Designing a minibinder against the carbon storage regulator

Target, the carbon storage regulator from Pseudomonadota: MSYLVLTRREGEQITLRVQPGTDADDLLAQLLLDGITVTVTAVENGRARIGIDAPSDLQILRSELESR

Starting binder: KLSEQLDAILDKPNKQIDEQLKKAAEQIAKQNGKGKKKKKKKKGGKKVEKVLKNVEKTFKDIIKQLMKIIKAIAKKIKKK

Predicted starting complex, target first:
């Protein structure tokens, strides 16, 4: 499972990307077993911190403009 | 059947939206309610609403992207 914590800001988008070399059958099974869990982990300074937990073969990225 | 499995994957995050919005609202109320809560003004309502909208939008973005991925997976599996 991979995990990403983010705070939503204006214009930020989330991209889900399949890791290169991932077997489609394996990813489907992982999604059926664990799914994707999205949780509000904290509310601070009038902003919500959101945790995203997904199968390891599924990358969670903030917009394509985020280079690292 | 495959289509039912795909629907089940989307069902979980769809149900989480309402629960997590409720949790976020409760956390905001707790932080704002450390003082007296008897007649809380609506003054912070716009900021609270913006936070809740950001949470809701994040969930919807994830569901939309997940739907695209699930459809691509199903297409590859059916072609086998």
């Amino acid at each position: 499972m991979s995990y990403l914590v983010l705070t939503r800001r204006e214009g930020e988008q989330i991209t889900l990307r399949v890791q290169p070399g991932t077997d489609a059958d394996d990813l489907l099974a992982q999604l059926l077993l664990d799914g994707i869990t999205v949780t509000v982990t904290a509310v601070e300074n009038g902003r919500a911190r959101i945790g995203i937990d997904a199968p390891s073969d599924l990358q969670i990225l903030r917009s394509e403009l985020e280079s690292r | 059947k495959l289509s039912e499995q795909l629907d089940a994957i989307l069902d979980k995050p769809n149900k989480q939206i309402d629960e997590q919005l409720k949790k976020a609202a409760e956390q905001i109320a707790k932080q704002n309610g450390k003082g007296k809560k008897k007649k809380k003004k609506k003054k912070g309502g716009k900021k609270v609403e913006k936070v809740l909208k950001n949470v809701e939008k994040t969930f919807k973005d994830i569901i939309k992207q997940l739907m695209k991925i699930i459809k691509a997976i199903a297409k590859k599996i059916k072609k086998k």

All structures and binding outcomes here are predictions, with no affinity measurements behind them.

1. I28->Y was predicted to weaken binding greatly relative to the starting binder, which remained the parent. I28, in the binder's first helix, had rested against target V43, and with tyrosine there the binder could not be placed reliably. The large ring may have been too bulky for that spot.

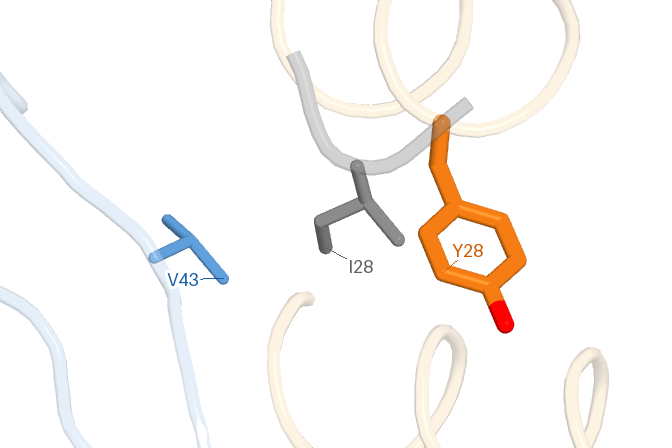
I28->Y beside target V43, with the old side chain in gray, the new one in orange and the target in blue. Dashes in these pictures mark polar contacts in a single prediction; the text follows the consensus of the predictions, so the two can differ.

2. With L2->F + N54->D + I69->L + I77->N, the modelled interaction got much weaker, and no dependable complex emerged. In the parent, L2 had grazed target L28. On the second helix, N54 had met target R8, I69 had sat among target L16, V18 and L58, and I77 had covered target L28. A poorer hydrophobic fit is plausible, but no single change could be blamed.

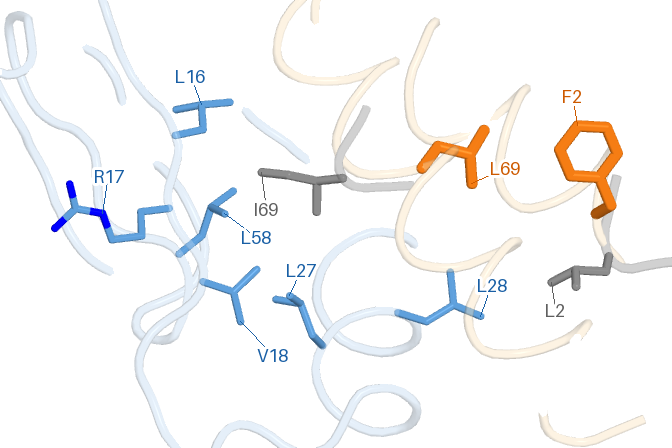
I69->L and L2->F laid onto the parent's pose, near target L16, V18, L28 and L58.

3. Q65->F + K76->F + K80->E also weakened predicted binding sharply, leaving the binder's placement uncertain. Along the second helix, Q65 had touched target L16 and K76 target A24, while the terminal K80 had formed a salt bridge with target D25. The rings may have crowded the interface, or the glutamate may have repelled that aspartate.

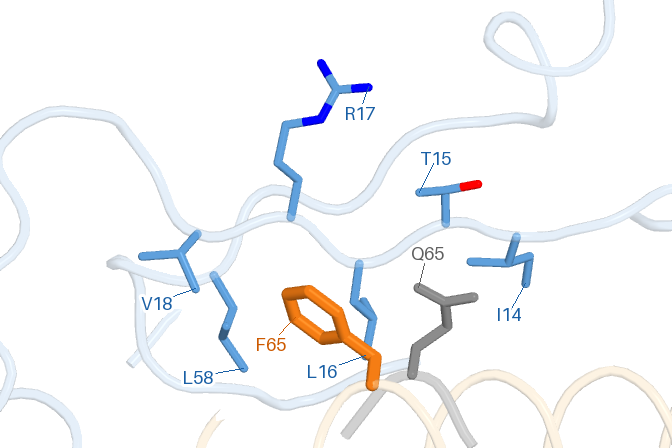
Q65->F with target residues I14 through V18 and L58.

4. A24->W made the modelled interaction far weaker. The binder's A24, in the first helix, had only brushed target V40 and V43. The tryptophan design gave no trustworthy complex, suggesting that this light contact did not mean there was room for an indole.

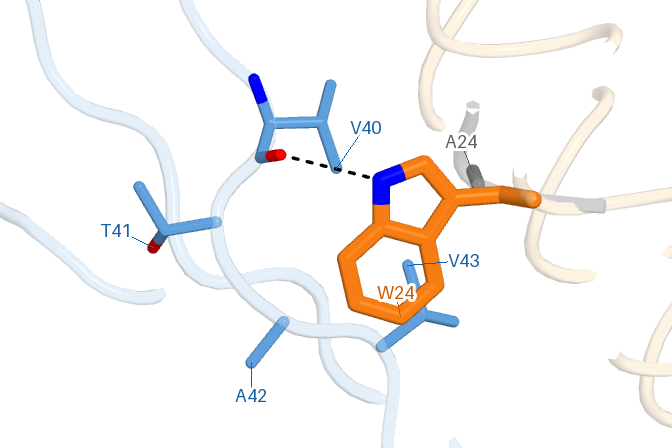
A24->W alongside target V40, T41, A42 and V43.

5. Q20->L was predicted to weaken binding severely. In the first helix, Q20 had lain against target T39 and hydrogen-bonded to the backbone of target V40. A leucine side chain cannot make that bond, which may explain why no reliable binding mode was found.

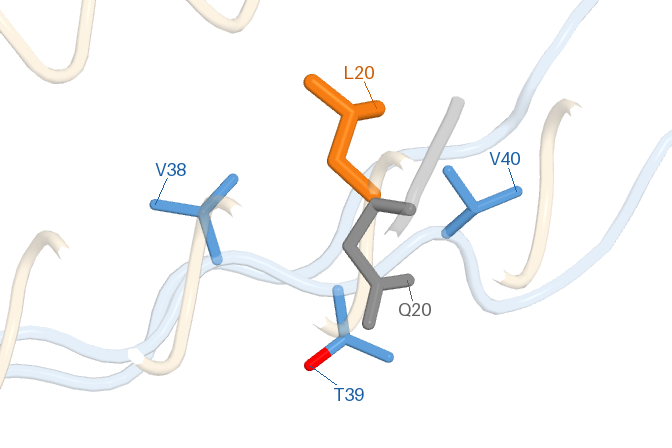
Q20->L superimposed on the parent's pose, with target V38, T39 and V40.

6. For L6->H + I9->S + I28->L + F59->Y, predicted binding was again much weaker, with no credible placement. L6 had skimmed target L28, I9 had nestled against target L31 and L32, I28 had met target V43, and F59 had met target V38. Adding polar groups opposite these greasy residues was probably costly, although the effects could not be separated.

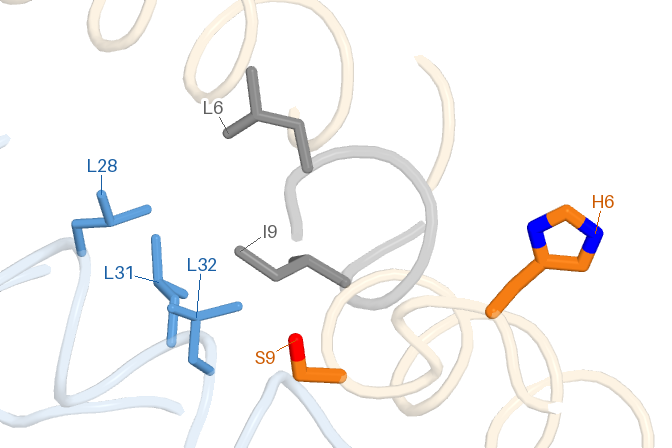
I9->S and L6->H laid onto the parent's pose, facing target L28, L31 and L32.

7. Q65->S was predicted to strengthen binding, and this design became the parent. The serine, in the second helix, kept the contact with target L16, added a hydrogen bond to its backbone and touched target T15. One turn away, binder D61 gained both packing and a backbone hydrogen bond with target I14. The shorter side chain probably let the helix settle closer to this strand, where backbone groups were available for bonding.

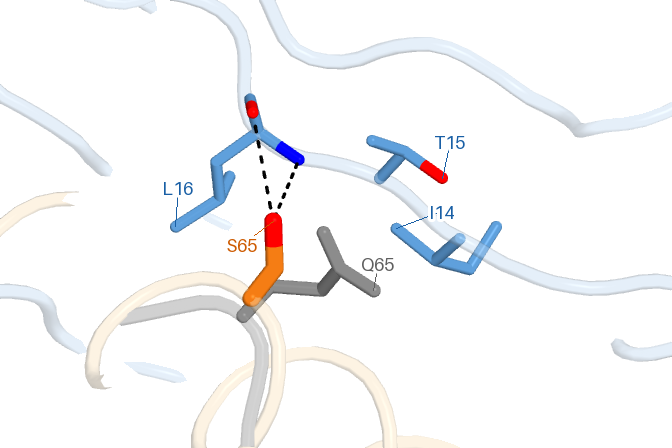
Q65->S next to target I14, T15 and L16.

8. The modelled interaction got stronger with Q27->M + V51->T + N54->A + K57->Q, and all four changes were carried forward. M27 lay across target T41, A42 and V43, where glutamine had made little contact. T51 kept valine's contact with target G46, reached target V43 and hydrogen-bonded to the backbone of target E44 and G46. A54 touched target R9 as well as R8, and Q57 removed a positive charge from beside that same R8. Any of these could have helped, and the gain came despite the loss of the salt bridge between binder D61 and target R8.

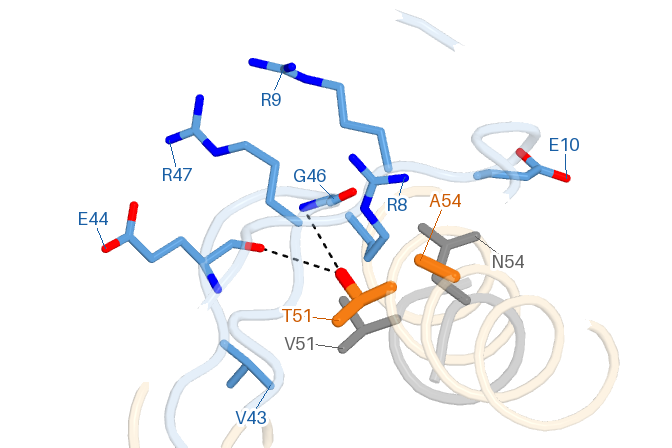
V51->T and N54->A with target R8, R9, V43, E44 and G46.

9. L6->F + K47->M + K53->I + I77->T left predicted binding about the same, so the parent was kept. M47 made firmer contact with target N45, I53 touched target E10 as lysine had, and F6 and T77 stayed at the fringe. Contacts elsewhere were both gained and lost, and the new hydrophobic side chains apparently found little extra surface to bury.

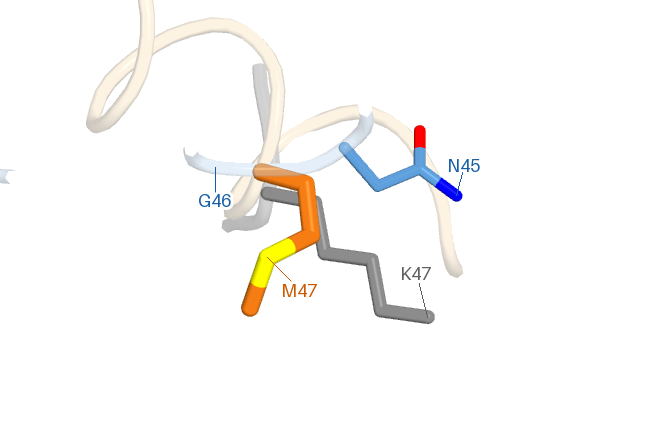
K47->M near target N45 and G46.

10. I9->R weakened the modelled interaction and was dropped. Isoleucine in the first helix had contacted both L31 and L32 on the target's helix. Arginine kept only the latter, though it also bonded to that residue's backbone, and binder Q5 lost its hold on target L32. A flexible, charged side chain seems a poor substitute for a compact hydrophobe against these leucines.

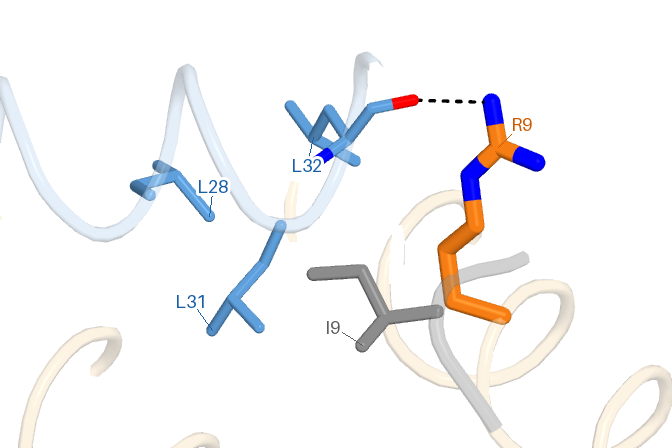
I9->R opposite target L28, L31 and L32.

11. After F59->L, predicted binding was essentially unchanged, and the parent stayed. Leucine leaned on target V38 from the second helix just as phenylalanine had, with a few contacts added elsewhere. An aromatic ring therefore appeared unnecessary for covering this valine.

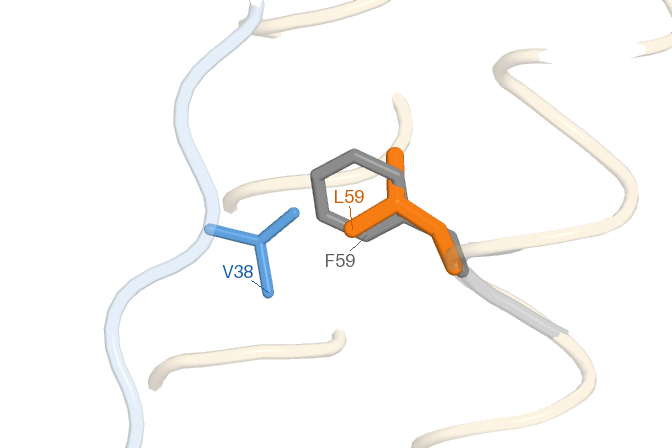
F59->L beside target V38.

12. K50->A made no appreciable difference to the modelled interaction and was not retained. Alanine in this second-helix position still touched target E10, and binder T51 picked up a hydrogen bond to the backbone of target R47. The lysine had made no salt bridge with the glutamate, so its charge was probably contributing little.

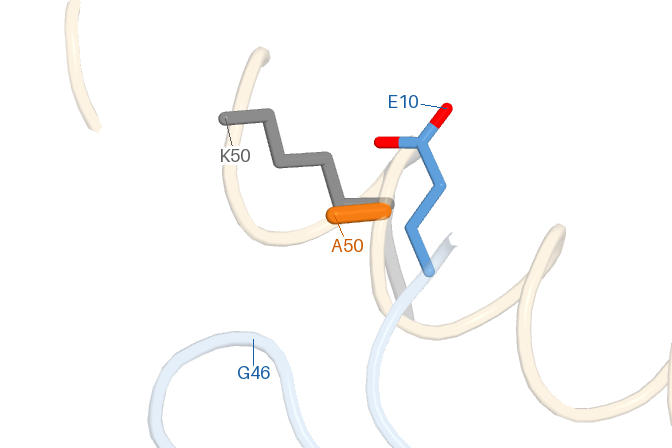
K50->A with target E10 and G46.

13. K12->R + P13->Q + Q16->N + K47->E was predicted to strengthen binding and gave the next parent. R12 lost lysine's hydrogen bond to target T37 but bonded to the backbone of target L31 and L32 as well as D34. Binder Q13 packed against target I36 and bonded to its backbone, where proline had hardly touched. N16 preserved the bond to the backbone of target V38, and E47 added one at target G46. The extra backbone bonds are a plausible cause, and removing proline may also have steadied the first helix, but none of these changes was tested alone.

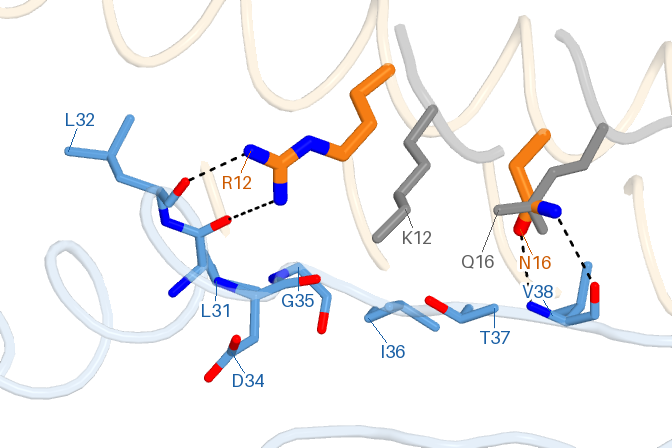
K12->R and Q16->N along target L31, L32, D34, T37 and V38.

14. With A54->Y, the modelled interaction got weaker, so alanine stayed. It had fitted against target R8 and R9, whereas tyrosine contacted target R8 and E10. Nearby on the second helix, K53 lost target E10 and Q57 lost target Q13. The ring may have displaced its neighbours, outweighing the packing gained by binder T51.

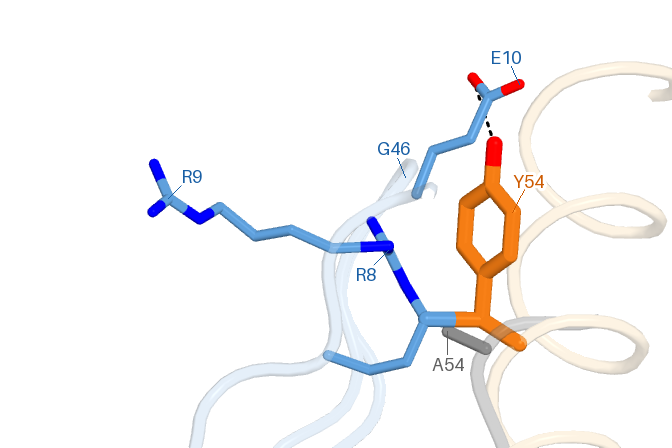
A54->Y near target R8, R9 and E10.

15. Q13->Y + A24->D + E47->Q + I69->V was predicted to weaken binding greatly and was discarded. Y13 touched target G35 but gave up the packing and backbone bond at target I36. D24 put a charge against hydrophobic target V40, and the smaller V69 no longer reached target L16. Q47 kept the bond to target G46, although binder Q31 and T51 lost theirs to target V43 and E44, respectively. Several of these costs may have added up.

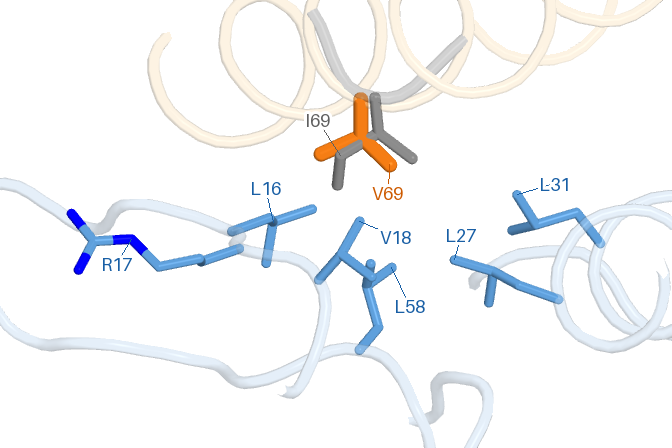
I69->V among target L16, V18 and L58.

16. Q5->M + Q20->V + K23->V + I73->L produced a weaker modelled interaction, leaving the parent in place. M5 gained contact with target L28, L73 gained target A24, and both new valines met target V40. However, position 20 lost its bond to that residue's backbone, and binder I9 slipped off target L31. The missing bond would fit the result for Q20->L, though the other changes may have mattered too.

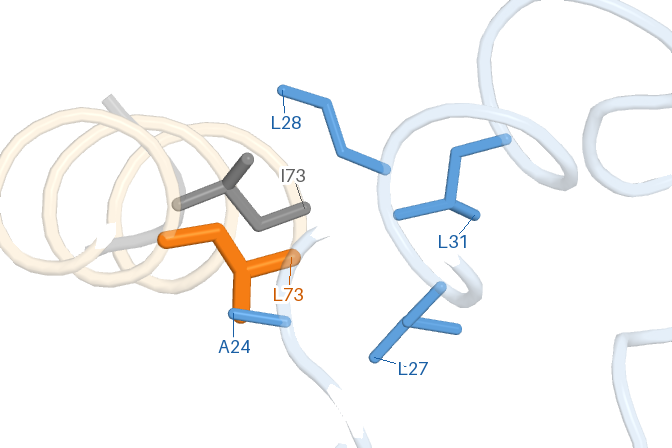
I73->L facing target A24, L27, L28 and L31.

17. Predicted binding became far weaker with Q13->W + N16->V + Q20->T + K50->R, and the design was set aside. The three original first-helix amides had bonded to the backbone of target I36, V38 and V40, and all those bonds disappeared. W13 and T20 still packed against this stretch, V16 made no lasting contact, and R50 stayed as peripheral as the lysine. Packing alone apparently could not replace the row of hydrogen bonds, and threonine, though polar, may have been too short.

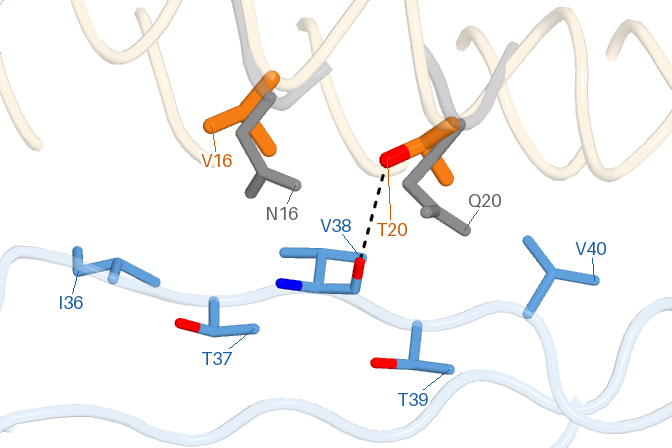
Q20->T and N16->V along target residues I36 through V40.

18. I70->L + K76->R + K80->Q was predicted to strengthen binding, and the changes were kept. Toward the end of the second helix, L70 lightly touched target L31 where isoleucine had made no consistent contact, and R76 rested on target A24 as lysine had. Q80 gave up the salt bridge with target D25. These contacts do not explain the gain.

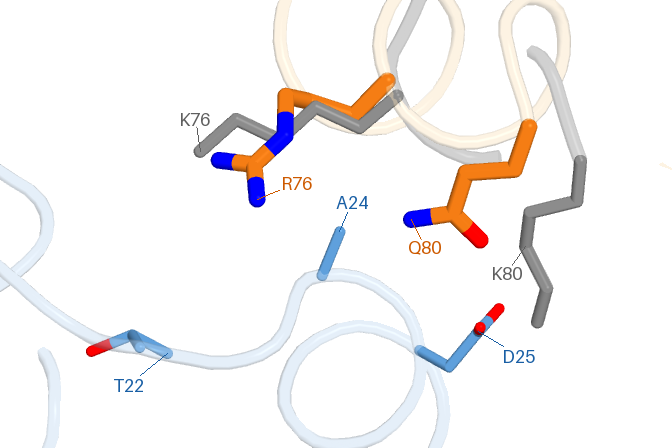
K76->R and K80->Q near target T22, A24 and D25.

Design 18 was the best overall, combining the changes from designs 7, 8, 13 and 18. Its interface was modelled with confidence, and its predicted binding was far stronger than the starting binder's.

Final binder: KLSEQLDAILDRQNKNIDEQLKKAAEMIAKQNGKGKKKKKKKKGGKEVEKTLKAVEQTFKDIIKSLMKILKAIAKRIKKQ

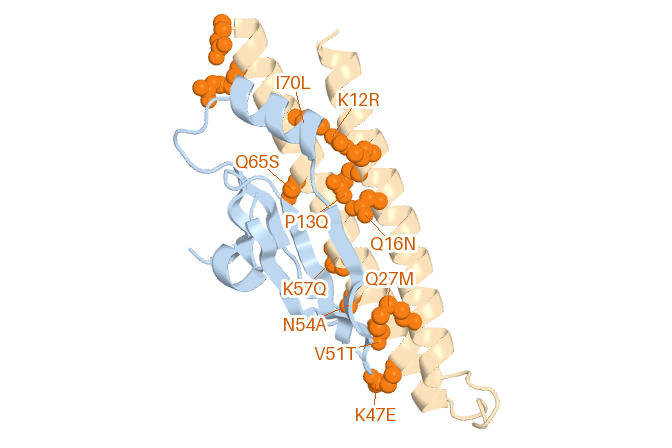
The whole final complex, with the target in pale blue, the binder in pale orange and side chains that differ from the start as orange spheres.

For this target, the predictions favor polar side chains that reach its exposed backbone. On the binder's first helix, that means amides at 13, 16 and 20 for target I36, V38 and V40, with R12 bonding to target L31 and L32, and Q31 to target V43. On the second helix, it means small hydroxyl residues at 51 and 65, for target E44 and G46 and for target L16 respectively, supported by binder E47 and D61. Only S65 was shown to help as a single change.

They also favor hydrophobic cover beside those bonds: binder I9 on target L31 and L32, M27 and I28 around target V43, phenylalanine or leucine at 59 on target V38, I62 on target I14 and I52, I69 on target L16 and V18, and I73 on target L27 and L28. The starting salt bridges appeared dispensable. The models argue against large aromatics at binder positions 24, 28 and 54, arginine at 9, and trading the backbone-bonding amides for hydrophobic packing.